User: What surface does this 70-residue minibinder cover on its target, a bacterial pimeloyl-ACP methyl ester carboxylesterase?

Reply: The site is a patch of helices and loops, mixing nonpolar and charged side chains. All structures and binding effects described here are computed, not measured.

User: These are the sequences.

Target: MSAAARRFVASDGVGLAWYAWGEATQLPPVVLQHGYAASSALNWSATGVVGALLDAGRRVIAVDARGHGQSDKPGAADCYGEARMAQDLAELLAALQIGEFDLFGYSMGAVIGLLLASDHPGVRRLVVGGVGEGVIACGGVDRRVLPMEVLIAALRAPSVAQIAEPAAQAFRVFAEYAGNDLAALALQASRMHSTPLALQRVSAPTLVIAGQSDPLARQPHQLADALPQARWVTLAGDHLSLLRNTRFIEESLSFLNAAATVAPAAAQEPSP

Starting binder: MSDDDDDDDRLFRLMRVAFYSLILSPDQKEEMEWLMKRFFDDGVNSEEKEELFEEMDKILEEAMKEFEKR

The two are predicted to dock like this:
Amino acid sequence: MSAAARRFVASDGVGLAWYAWGEATQLPPVVLQHGYAASSALNWSATGVVGALLDAGRRVIAVDARGHGQSDKPGAADCYGEARMAQDLAELLAALQIGEFDLFGYSMGAVIGLLLASDHPGVRRLVVGGVGEGVIACGGVDRRVLPMEVLIAALRAPSVAQIAEPAAQAFRVFAEYAGNDLAALALQASRMHSTPLALQRVSAPTLVIAGQSDPLARQPHQLADALPQARWVTLAGDHLSLLRNTRFIEESLSFLNAAATVAPAAAQEPSP
Amino acid sequence: MSDDDDDDDRLFRLMRVAFYSLILSPDQKEEMEWLMKRFFDDGVNSEEKEELFEEMDKILEEAMKEFEKR
């Protein structure tokens, strides 16, 4: 299921690629935000998530974050960071006159989603995937597991052969193969969000969904406990394979399409 | 087999290597480094790359089992 990229120019002049599928329905659109070094195509279309949302009667909007996919790749570090990317989403949605929406963020996109939901009253329901306790401890993607300095050095290295750390080497190879702008990725890594998130301000009912084998999403129940109205689910999978787990899509859809949520923040561990 | 299908599979598997290499033991890191170096050798064909991916997968599975015990 493909859509032609549309363009939106953010308030600082950066052009963003965004995509829309489906028709308006009784439920608000689902806005999708992908993770670091990915894109709307890789995170949401190639994994079948867009297709499943459409089959479930939802209109879908996705945005390529600045520095990623078909969006512009500004050359200044001050242009990056998840807070700016959350502002990008708010600006796009305002321009589209969308006042209420569901929000689904994965990994870096989960941090963007939490930032937006802490300040935007239009977020009806929030799904955050590929994150856990590390968001609390680090204010963002778990840099205790994924050190940004090592990653930046790998992205700026003259060649793959000069990267000694296997994780960094593999990431650099992936980034090149996926067609990323390495300089833009390094700039975003240097600006990864690292200050405390105002989680108590996220009034939207939230689903925290994590893979059992995902080192970047440990202890998702602690993140859910820090949110005013959240539950959590752990499923079989790692940071990547979770996106293709049919239960990931089913649990997210069940949450997004359910009747209004009334329960307080609750711990829940469904069987896979 | 098309180049697009091979490219998609390689992307997914390389991204998996990237994320799980973060939890490797020193011995596993050394072995992974050697495999990655061979993977990017100019003379390596698609069948050889698949064999190298299978070796990488074994290391990652072992490392994940150890990680889940913590």
């Amino acid at each position: 299921m493909s859509a032609a990229a549309r363009r939106f120019v953010a308030s600082d002049g950066v052009g963003l690629a965004w995509y829309a599928w489906g028709e308006a329905t009784q439920l608000p659109p689902v806005v999708l935000q992908h993770g670091y070094a990915a894109s709307s195509a890789l995170n949401w279309s190639a994994t079948g998530v867009v297709g499943a949302l459409l089959d479930a009667g939802r209109r879908v909007i996705a945005v390529d974050a600045r520095g990623h996919g078909q969006s512009d790749k500004p050359g200044a570090a001050d242009c990056y960071g998840e807070a700016r990317m959350a502002q990008d989403l708010a600006e796009l949605l305002a321009a589209l006159q969308i006042g209420e929406f569901d929000l689904f963020g994965y990994s870096m996109g989960a941090v963007i989603g939490l930032l937006l939901a802490s300040d935007h009253p239009g977020v009806r329901r929030l799904v955050v995937g590929g994150v856990g306790e590390g968001v609390i401890a680090c204010g963002g993607v778990d840099r205790r597991v994924l050190p940004m300095e090592v990653l930046i050095a790998a992205l700026r290295a003259p060649s793959v052969a000069q990267i000694a750390e296997p994780a960094a080497q593999a990431f650099r190879v992936f980034a090149e193969y996926a067609g990323n702008d390495l300089a833009a990725l390094a700039l975003q890594a240097s600006r990864m969000h690292s200050t405390p998130l105002a989680l108590q301000r996220v009034s939207a009912p939230t689903l925290v969904i994590a893979g059992q084998s995902d080192p970047l999403a440990r202890q998702p129940h602690q993140l859910a406990d820090a949110l005013p109205q959240a539950r959590w689910v752990t499923l079989a999978g790692d940071h990547l394979s979770l996106l293709r787990n049919t239960r990931f899509i089913e649990e997210s859809l069940s949450f997004l399409n359910a009747a209004a949520t009334v329960a307080p923040a609750a711990a829940q561990e469904p069987s896979p | 087999m098309s180049d697009d299908d091979d490219d998609d599979d390689r992307l997914f598997r390389l991204m998996r290597v990237a994320f799980y290499s973060l939890i490797l033991s020193p011995d596993q890191k050394e072995e992974m480094e050697w495999l990655m170096k061979r993977f990017f050798d100019d003379g390596v064909n698609s069948e050889e790359k698949e064999e190298l991916f299978e070796e990488m997968d074994k290391i990652l599975e072992e490392a994940m089992k150890e990680f889940e015990k913590r």

Substitutions are always in the binder. Is Asp7→Lys + Phe39→Tyr, in helices 1 and 2, predicted to improve or worsen binding?

Reply: The starting binder has no reliable pose, so neither residue has known partners. The mutant looks neutral and is equally unsettled. The starting sequence remains the current lead.

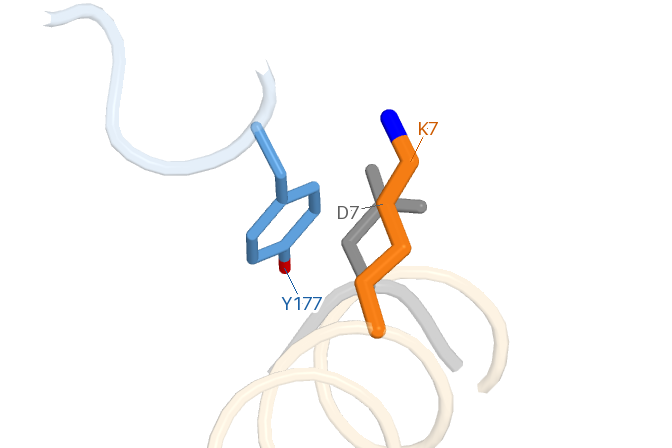
Asp7→Lys near target Tyr177, with the old side chain gray, the new one orange and target residues blue. These views use one predicted model apiece and draw its polar contacts as dashes; some don't hold up in repeat predictions, and the text doesn't count them.

User: How would you categorise the predicted effect of Leu14→Arg, in helix 1?

Reply: Leu14 has no assignable contacts, and the substitution is predicted to reduce affinity. The mutant also lacks a dependable pose, so contacts cannot explain the loss.

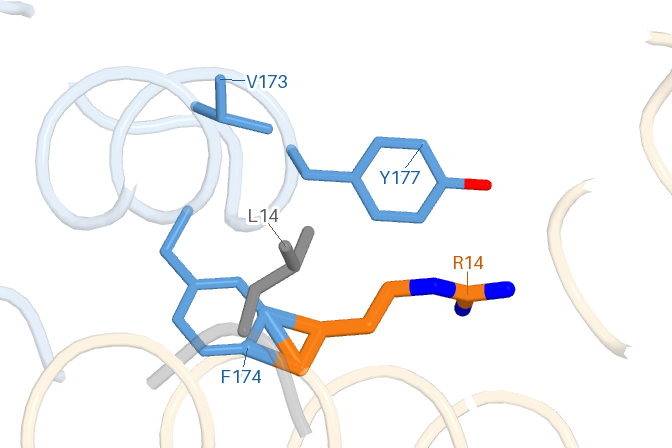
Leu14→Arg with target Val173, Phe174 and Tyr177.

User: Which should bind more tightly, Asp7→Leu + Met36→Phe or the current lead?

Reply: Neither old residue, in helix 1 or 2, has a defined partner. The two designs look equivalent in the predictions, and the added hydrophobicity settles no pose.

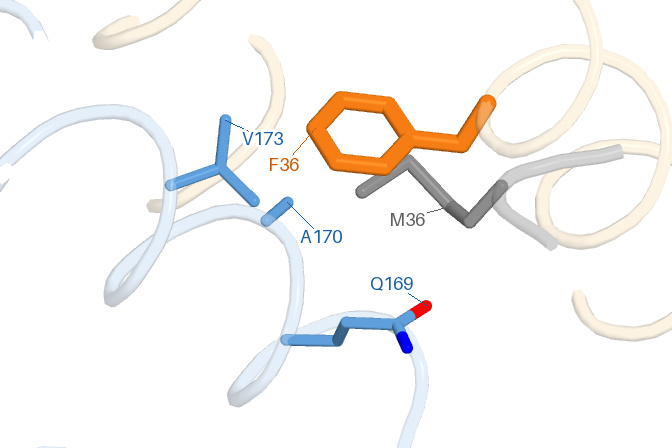
Met36→Phe with target Gln169, Ala170 and Val173.

User: Does Asp7→Leu + Phe67→Trp, reaching into helix 3, help or hurt?

Reply: The old contacts are again unknown. Predicted binding is about the same, and placement stays uncertain despite the larger ring.

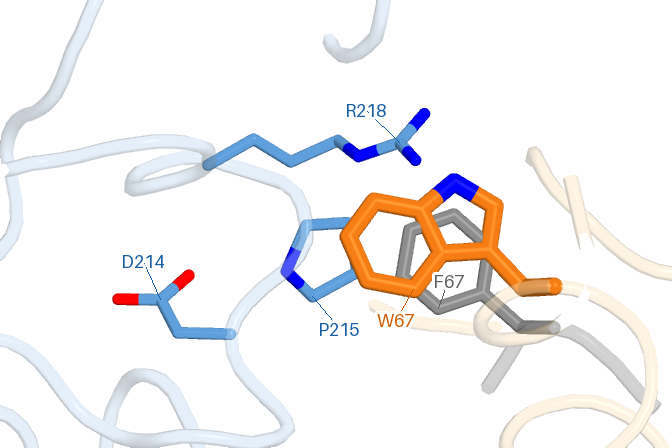
Phe67→Trp with target Asp214, Pro215 and Arg218.

User: What category fits Met15→Ile + Phe40→Val, in helices 1 and 2?

Reply: Neither starts with established contacts, and the pair is predicted to be affinity-neutral. A pose does emerge, with Ile15 against target Phe171, Phe174 and Leu240, and Val40 against Val160. It brings no clear gain, so the current lead stays.

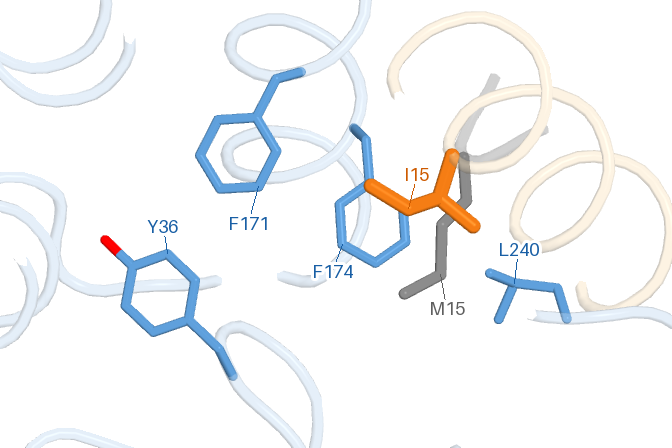
Met15→Ile with target Tyr36, Phe171, Phe174 and Leu240.

User: How does Val17→Ile, in helix 1, compare with the current lead?

Reply: Val17 has no known partner, and the two are expected to bind similarly. The extra carbon leaves the pose unresolved.

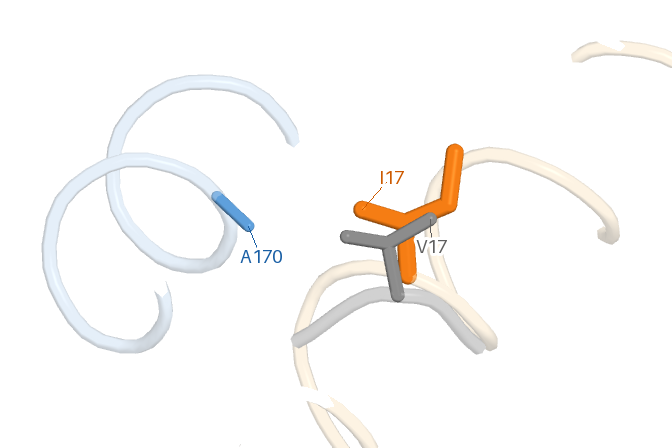
Val17→Ile with target Ala170.

User: Does Glu33→Ala, in helix 2, improve or worsen binding?

Reply: Glu33 cannot be placed reliably against the target. The substitution improves predicted binding and becomes the current lead. The binder now has a defined pose, with Ala33 resting on target Pro166. A methyl group probably suits that nonpolar ring better than a long, charged side chain.

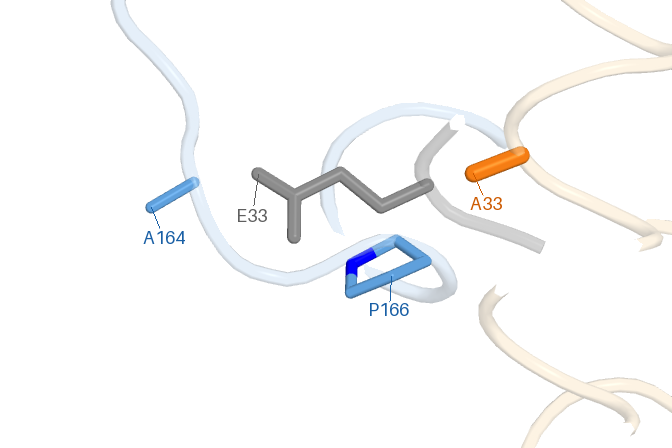
Glu33→Ala with target Ala164 and Pro166.

User: How would you classify Tyr20→Phe + Arg70→Tyr?

Reply: Tyr20, in helix 1, touches target Asp238, while the terminal Arg70 sits near the like-charged target Arg218. The pair is predicted to enhance affinity, and both are carried forward. Phe20 adds target Pro215, and Tyr70 lies against Arg218, which binder Phe67 leaves. Relieved repulsion and better nonpolar packing are both plausible, but their contributions cannot be separated.

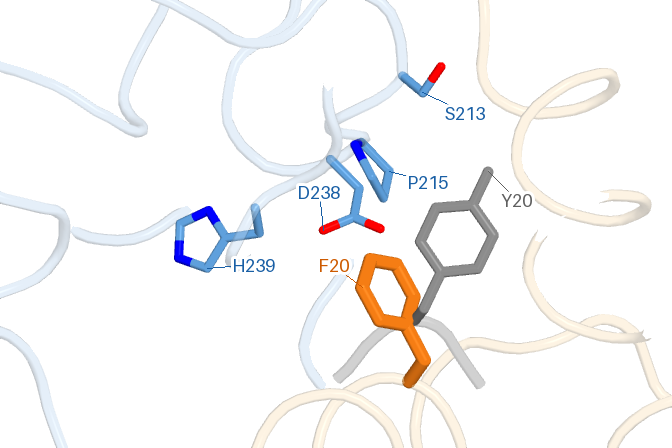
Tyr20→Phe with target Ser213, Pro215, Asp238 and His239.

User: Which binds more tightly, Ile23→Tyr or the current lead?

Reply: Ile23, in helix 1, contacts target Val145 and Pro215. The mutant is predicted to bind more tightly and takes over as the current lead. Tyr23 keeps both partners and reaches Leu216, so its ring probably fills the space between these nonpolar loop residues better, although some helix 3 contacts are lost.

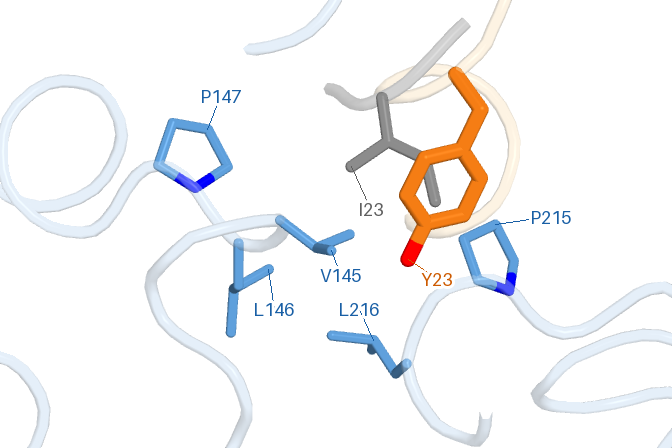
Ile23→Tyr with target Val145, Leu146, Pro147, Pro215 and Leu216.

User: Is Val17→Ile + Ser21→Tyr, both in helix 1, better or worse?

Reply: Val17 makes no lasting contact, and Ser21 touches target Ala167. Predicted binding worsens. Ile17 meets target Pro166 and Tyr21 spreads over Glu165, Pro166 and Ala167, but the binder shifts. Its Asp9 loses a salt bridge to target Arg244, and its Leu11 leaves target Leu42 and Ala178. The added bulk may displace the helix.

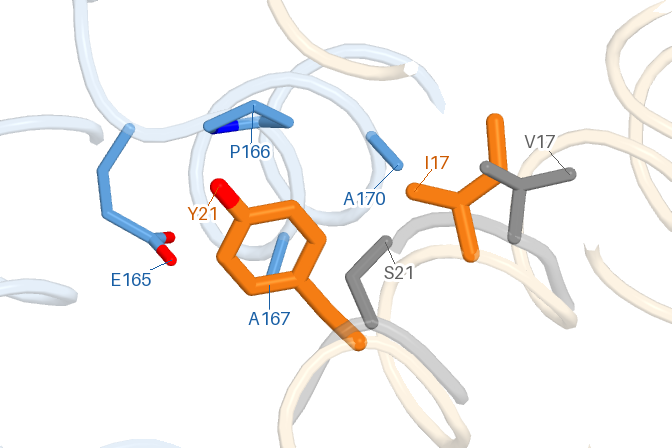
Val17→Ile + Ser21→Tyr with target Glu165, Pro166, Ala167 and Ala170, the old binder laid onto the new pose.

User: Categorise Asp8→Phe + Arg10→Glu + Phe20→Met, all in helix 1.

Reply: Asp8 touches target Ala46, Arg10 has no steady partner, and Phe20 rests on target Asp238. The combination is predicted to be strongly affinity-enhancing and becomes the current lead. Phe8 covers target Ala41 and Ala46, Glu10 hydrogen-bonds to Tyr177, and Met20 fits against Pro215, Asp238 and His239. Binder Phe19 also gains target Tyr36 and Ala37. More nonpolar cover, a new hydrogen bond and a flexible methionine could each help; none is tested alone.

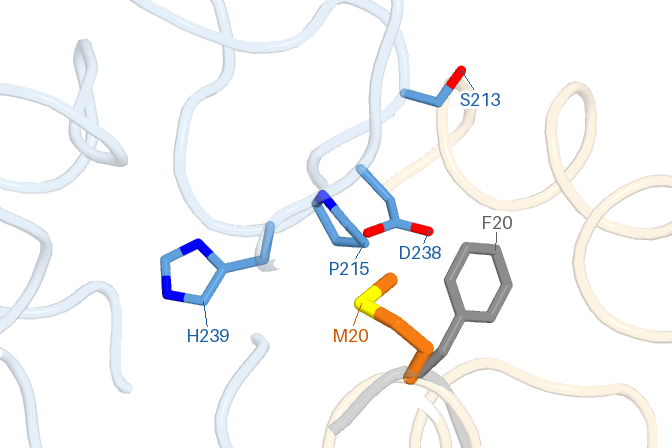
Phe20→Met with target Ser213, Pro215, Asp238 and His239.

User: How does Glu10→Tyr + Arg16→Ile + Glu68→Asp compare with the current lead?

Reply: Glu10 hydrogen-bonds to target Tyr177. Arg16, also in helix 1, forms a salt bridge with Asp238 and touches Leu240 and Ser241. Glu68, in helix 3, contacts Gln212 and hydrogen-bonds to Ser213. The current lead is predicted to bind far more tightly, and the mutant has no reliable pose. Disturbing three polar links together may be responsible, with no way to single one out.

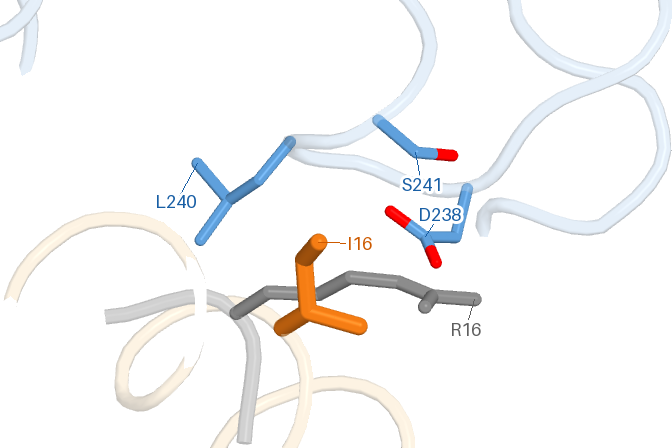
Arg16→Ile with target Asp238, Leu240 and Ser241.

User: Does Asp7→Lys alone improve or worsen binding now?

Reply: Asp7 has no consistent target contact, and the predicted effect is neutral. Lys7 finds no partner either, which probably explains why reversing the charge matters little. Asp7 stays.

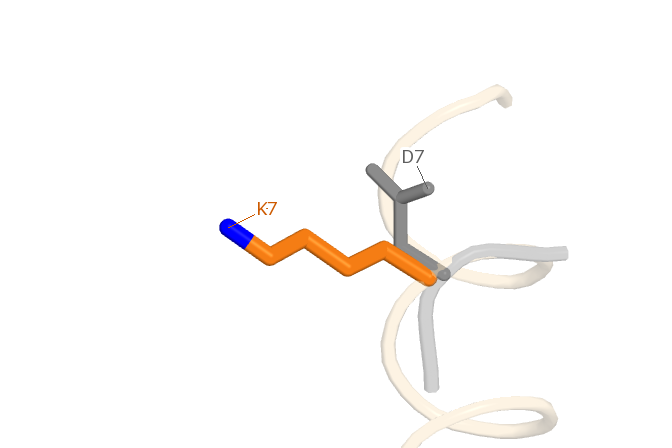
Close-up of Asp7→Lys, with no target residue near enough to be drawn.

User: Which category does Ser21→Tyr fall into by itself?

Reply: Ser21 sits against target Ala167. The substitution is predicted to reduce affinity greatly. Tyr21 adds target Pro166 and Ala170, but binder Met15 loses target Leu42, and binder Phe19 loses target Tyr36 and Ala37. Both mutants carrying this tyrosine fare worse, suggesting that a large ring here disrupts packing along the helix.

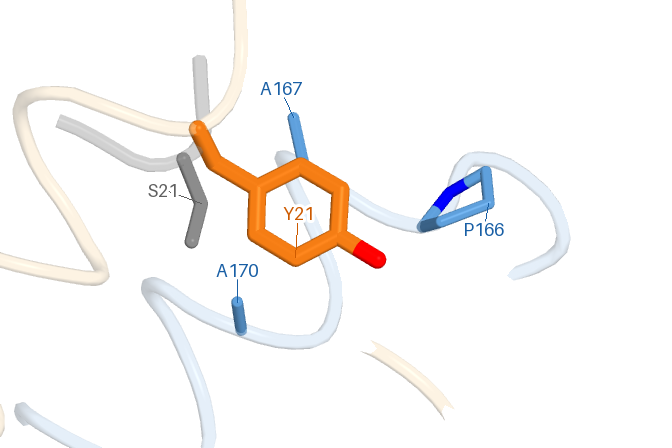
Ser21→Tyr with target Pro166, Ala167 and Ala170.

User: Which is the tighter binder, Phe12→Arg or the current lead?

Reply: Phe12, in helix 1, nestles among target Leu42, Thr47, Leu240, Leu243 and Arg244. The predictions favor the current lead. Arg12 forms a salt bridge with target Asp238 and touches Leu240 and Ser241, but the pose shifts, breaking the links from binder Asp9 to target Arg244 and binder Glu10 to target Tyr177. New charge pairing apparently cannot replace a ring in that largely hydrophobic pocket.

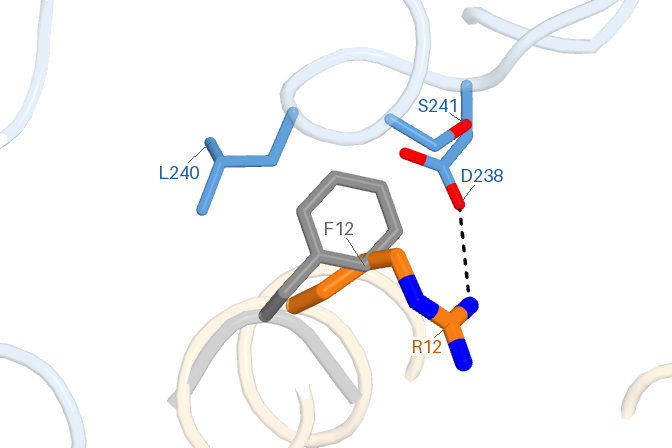
Phe12→Arg with target Asp238, Leu240 and Ser241, the old binder laid onto the new pose.

User: Does Phe40→Ile, in helix 2, strengthen or weaken binding?

Reply: Phe40 lies on target Val173 and Tyr177. Predicted binding hardly changes. Ile40 keeps both partners while contacts elsewhere come and go, so an aromatic ring seems unnecessary here. The current lead keeps Phe40.

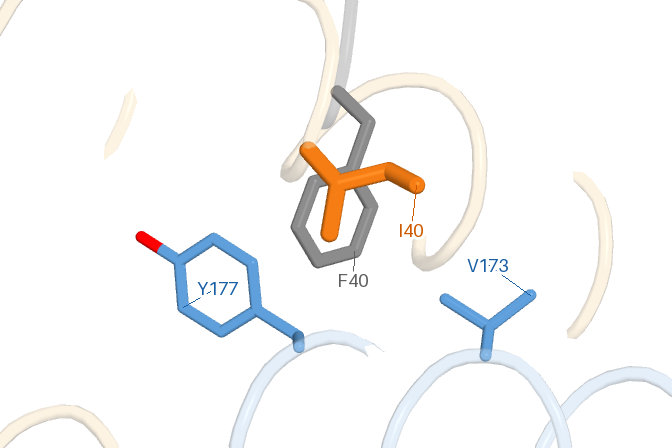
Phe40→Ile with target Val173 and Tyr177.

User: How would you categorise Glu10→Met + Arg16→Asn?

Reply: Glu10 holds the hydrogen bond to target Tyr177, and Arg16 the salt bridge to target Asp238. The pair is predicted to be affinity-reducing. Met10 still touches Tyr177 and Asn16 still touches Leu240, but both polar links disappear. That likely explains the decline, though the two positions again change together.

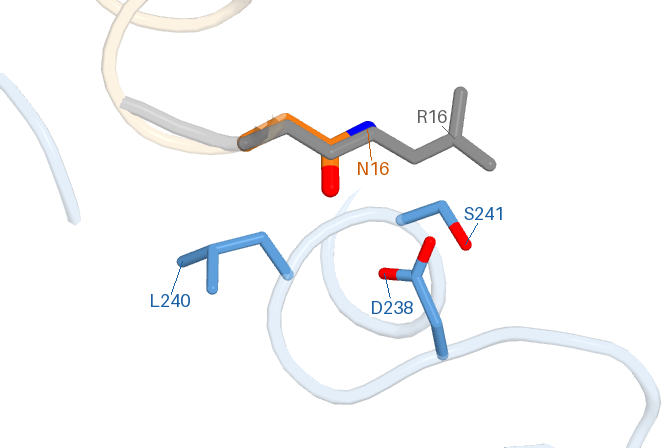
Arg16→Asn with target Asp238, Leu240 and Ser241.

User: Which design is best overall?

Reply: The one carrying Asp8→Phe + Arg10→Glu + Tyr20→Met + Ile23→Tyr + Glu33→Ala + Arg70→Tyr. It has a confident modelled interface and is predicted to bind far better than the starting binder.

Its sequence is: MSDDDDDFDELFRLMRVAFMSLYLSPDQKEEMAWLMKRFFDDGVNSEEKEELFEEMDKILEEAMKEFEKY

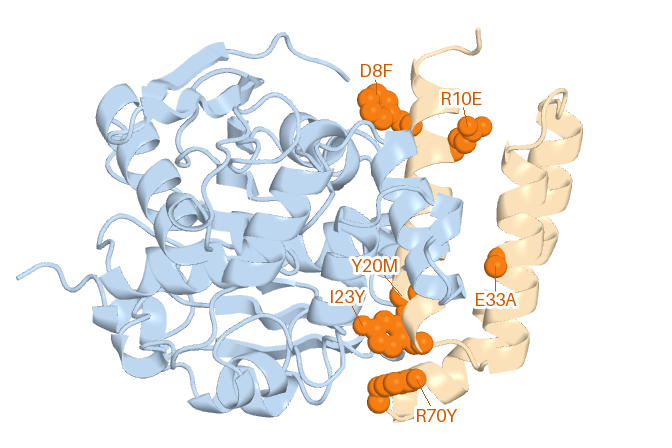
The final complex, with the target pale blue, the binder pale orange and side chains that differ from the start as orange spheres.

User: What does this target want from a binder?

Reply: The predictions favor a hydrophobic face on helix 1. Binder Phe12 fills the pocket around target Leu42, Leu240 and Leu243, while binder Leu11, Met15, Ala18 and Phe19 cover the neighbouring surface, including target Phe171 and Phe174. At either end, binder Phe8 covers target Ala41 and Ala46, and binder Met20 and Tyr23 meet target Pro215. Tyr23 also hydrogen-bonds to the backbone of target Val145.

Around this core, they favor matched polar partners: binder Asp9 with target Arg244, Glu10 with Tyr177, Arg16 with Asp238, and Glu68 with Ser213, though none is tested in isolation. Small side chains suit binder positions 21 and 33, facing target Ala167 and Pro166. Position 40 accepts phenylalanine or isoleucine, and position 7 either charge.

The predictions argue against a bulky ring at binder position 21, arginine at 12 or 14, and giving up the polar links at 10 and 16 together. Positive charge beside target Arg218 may also be worth avoiding.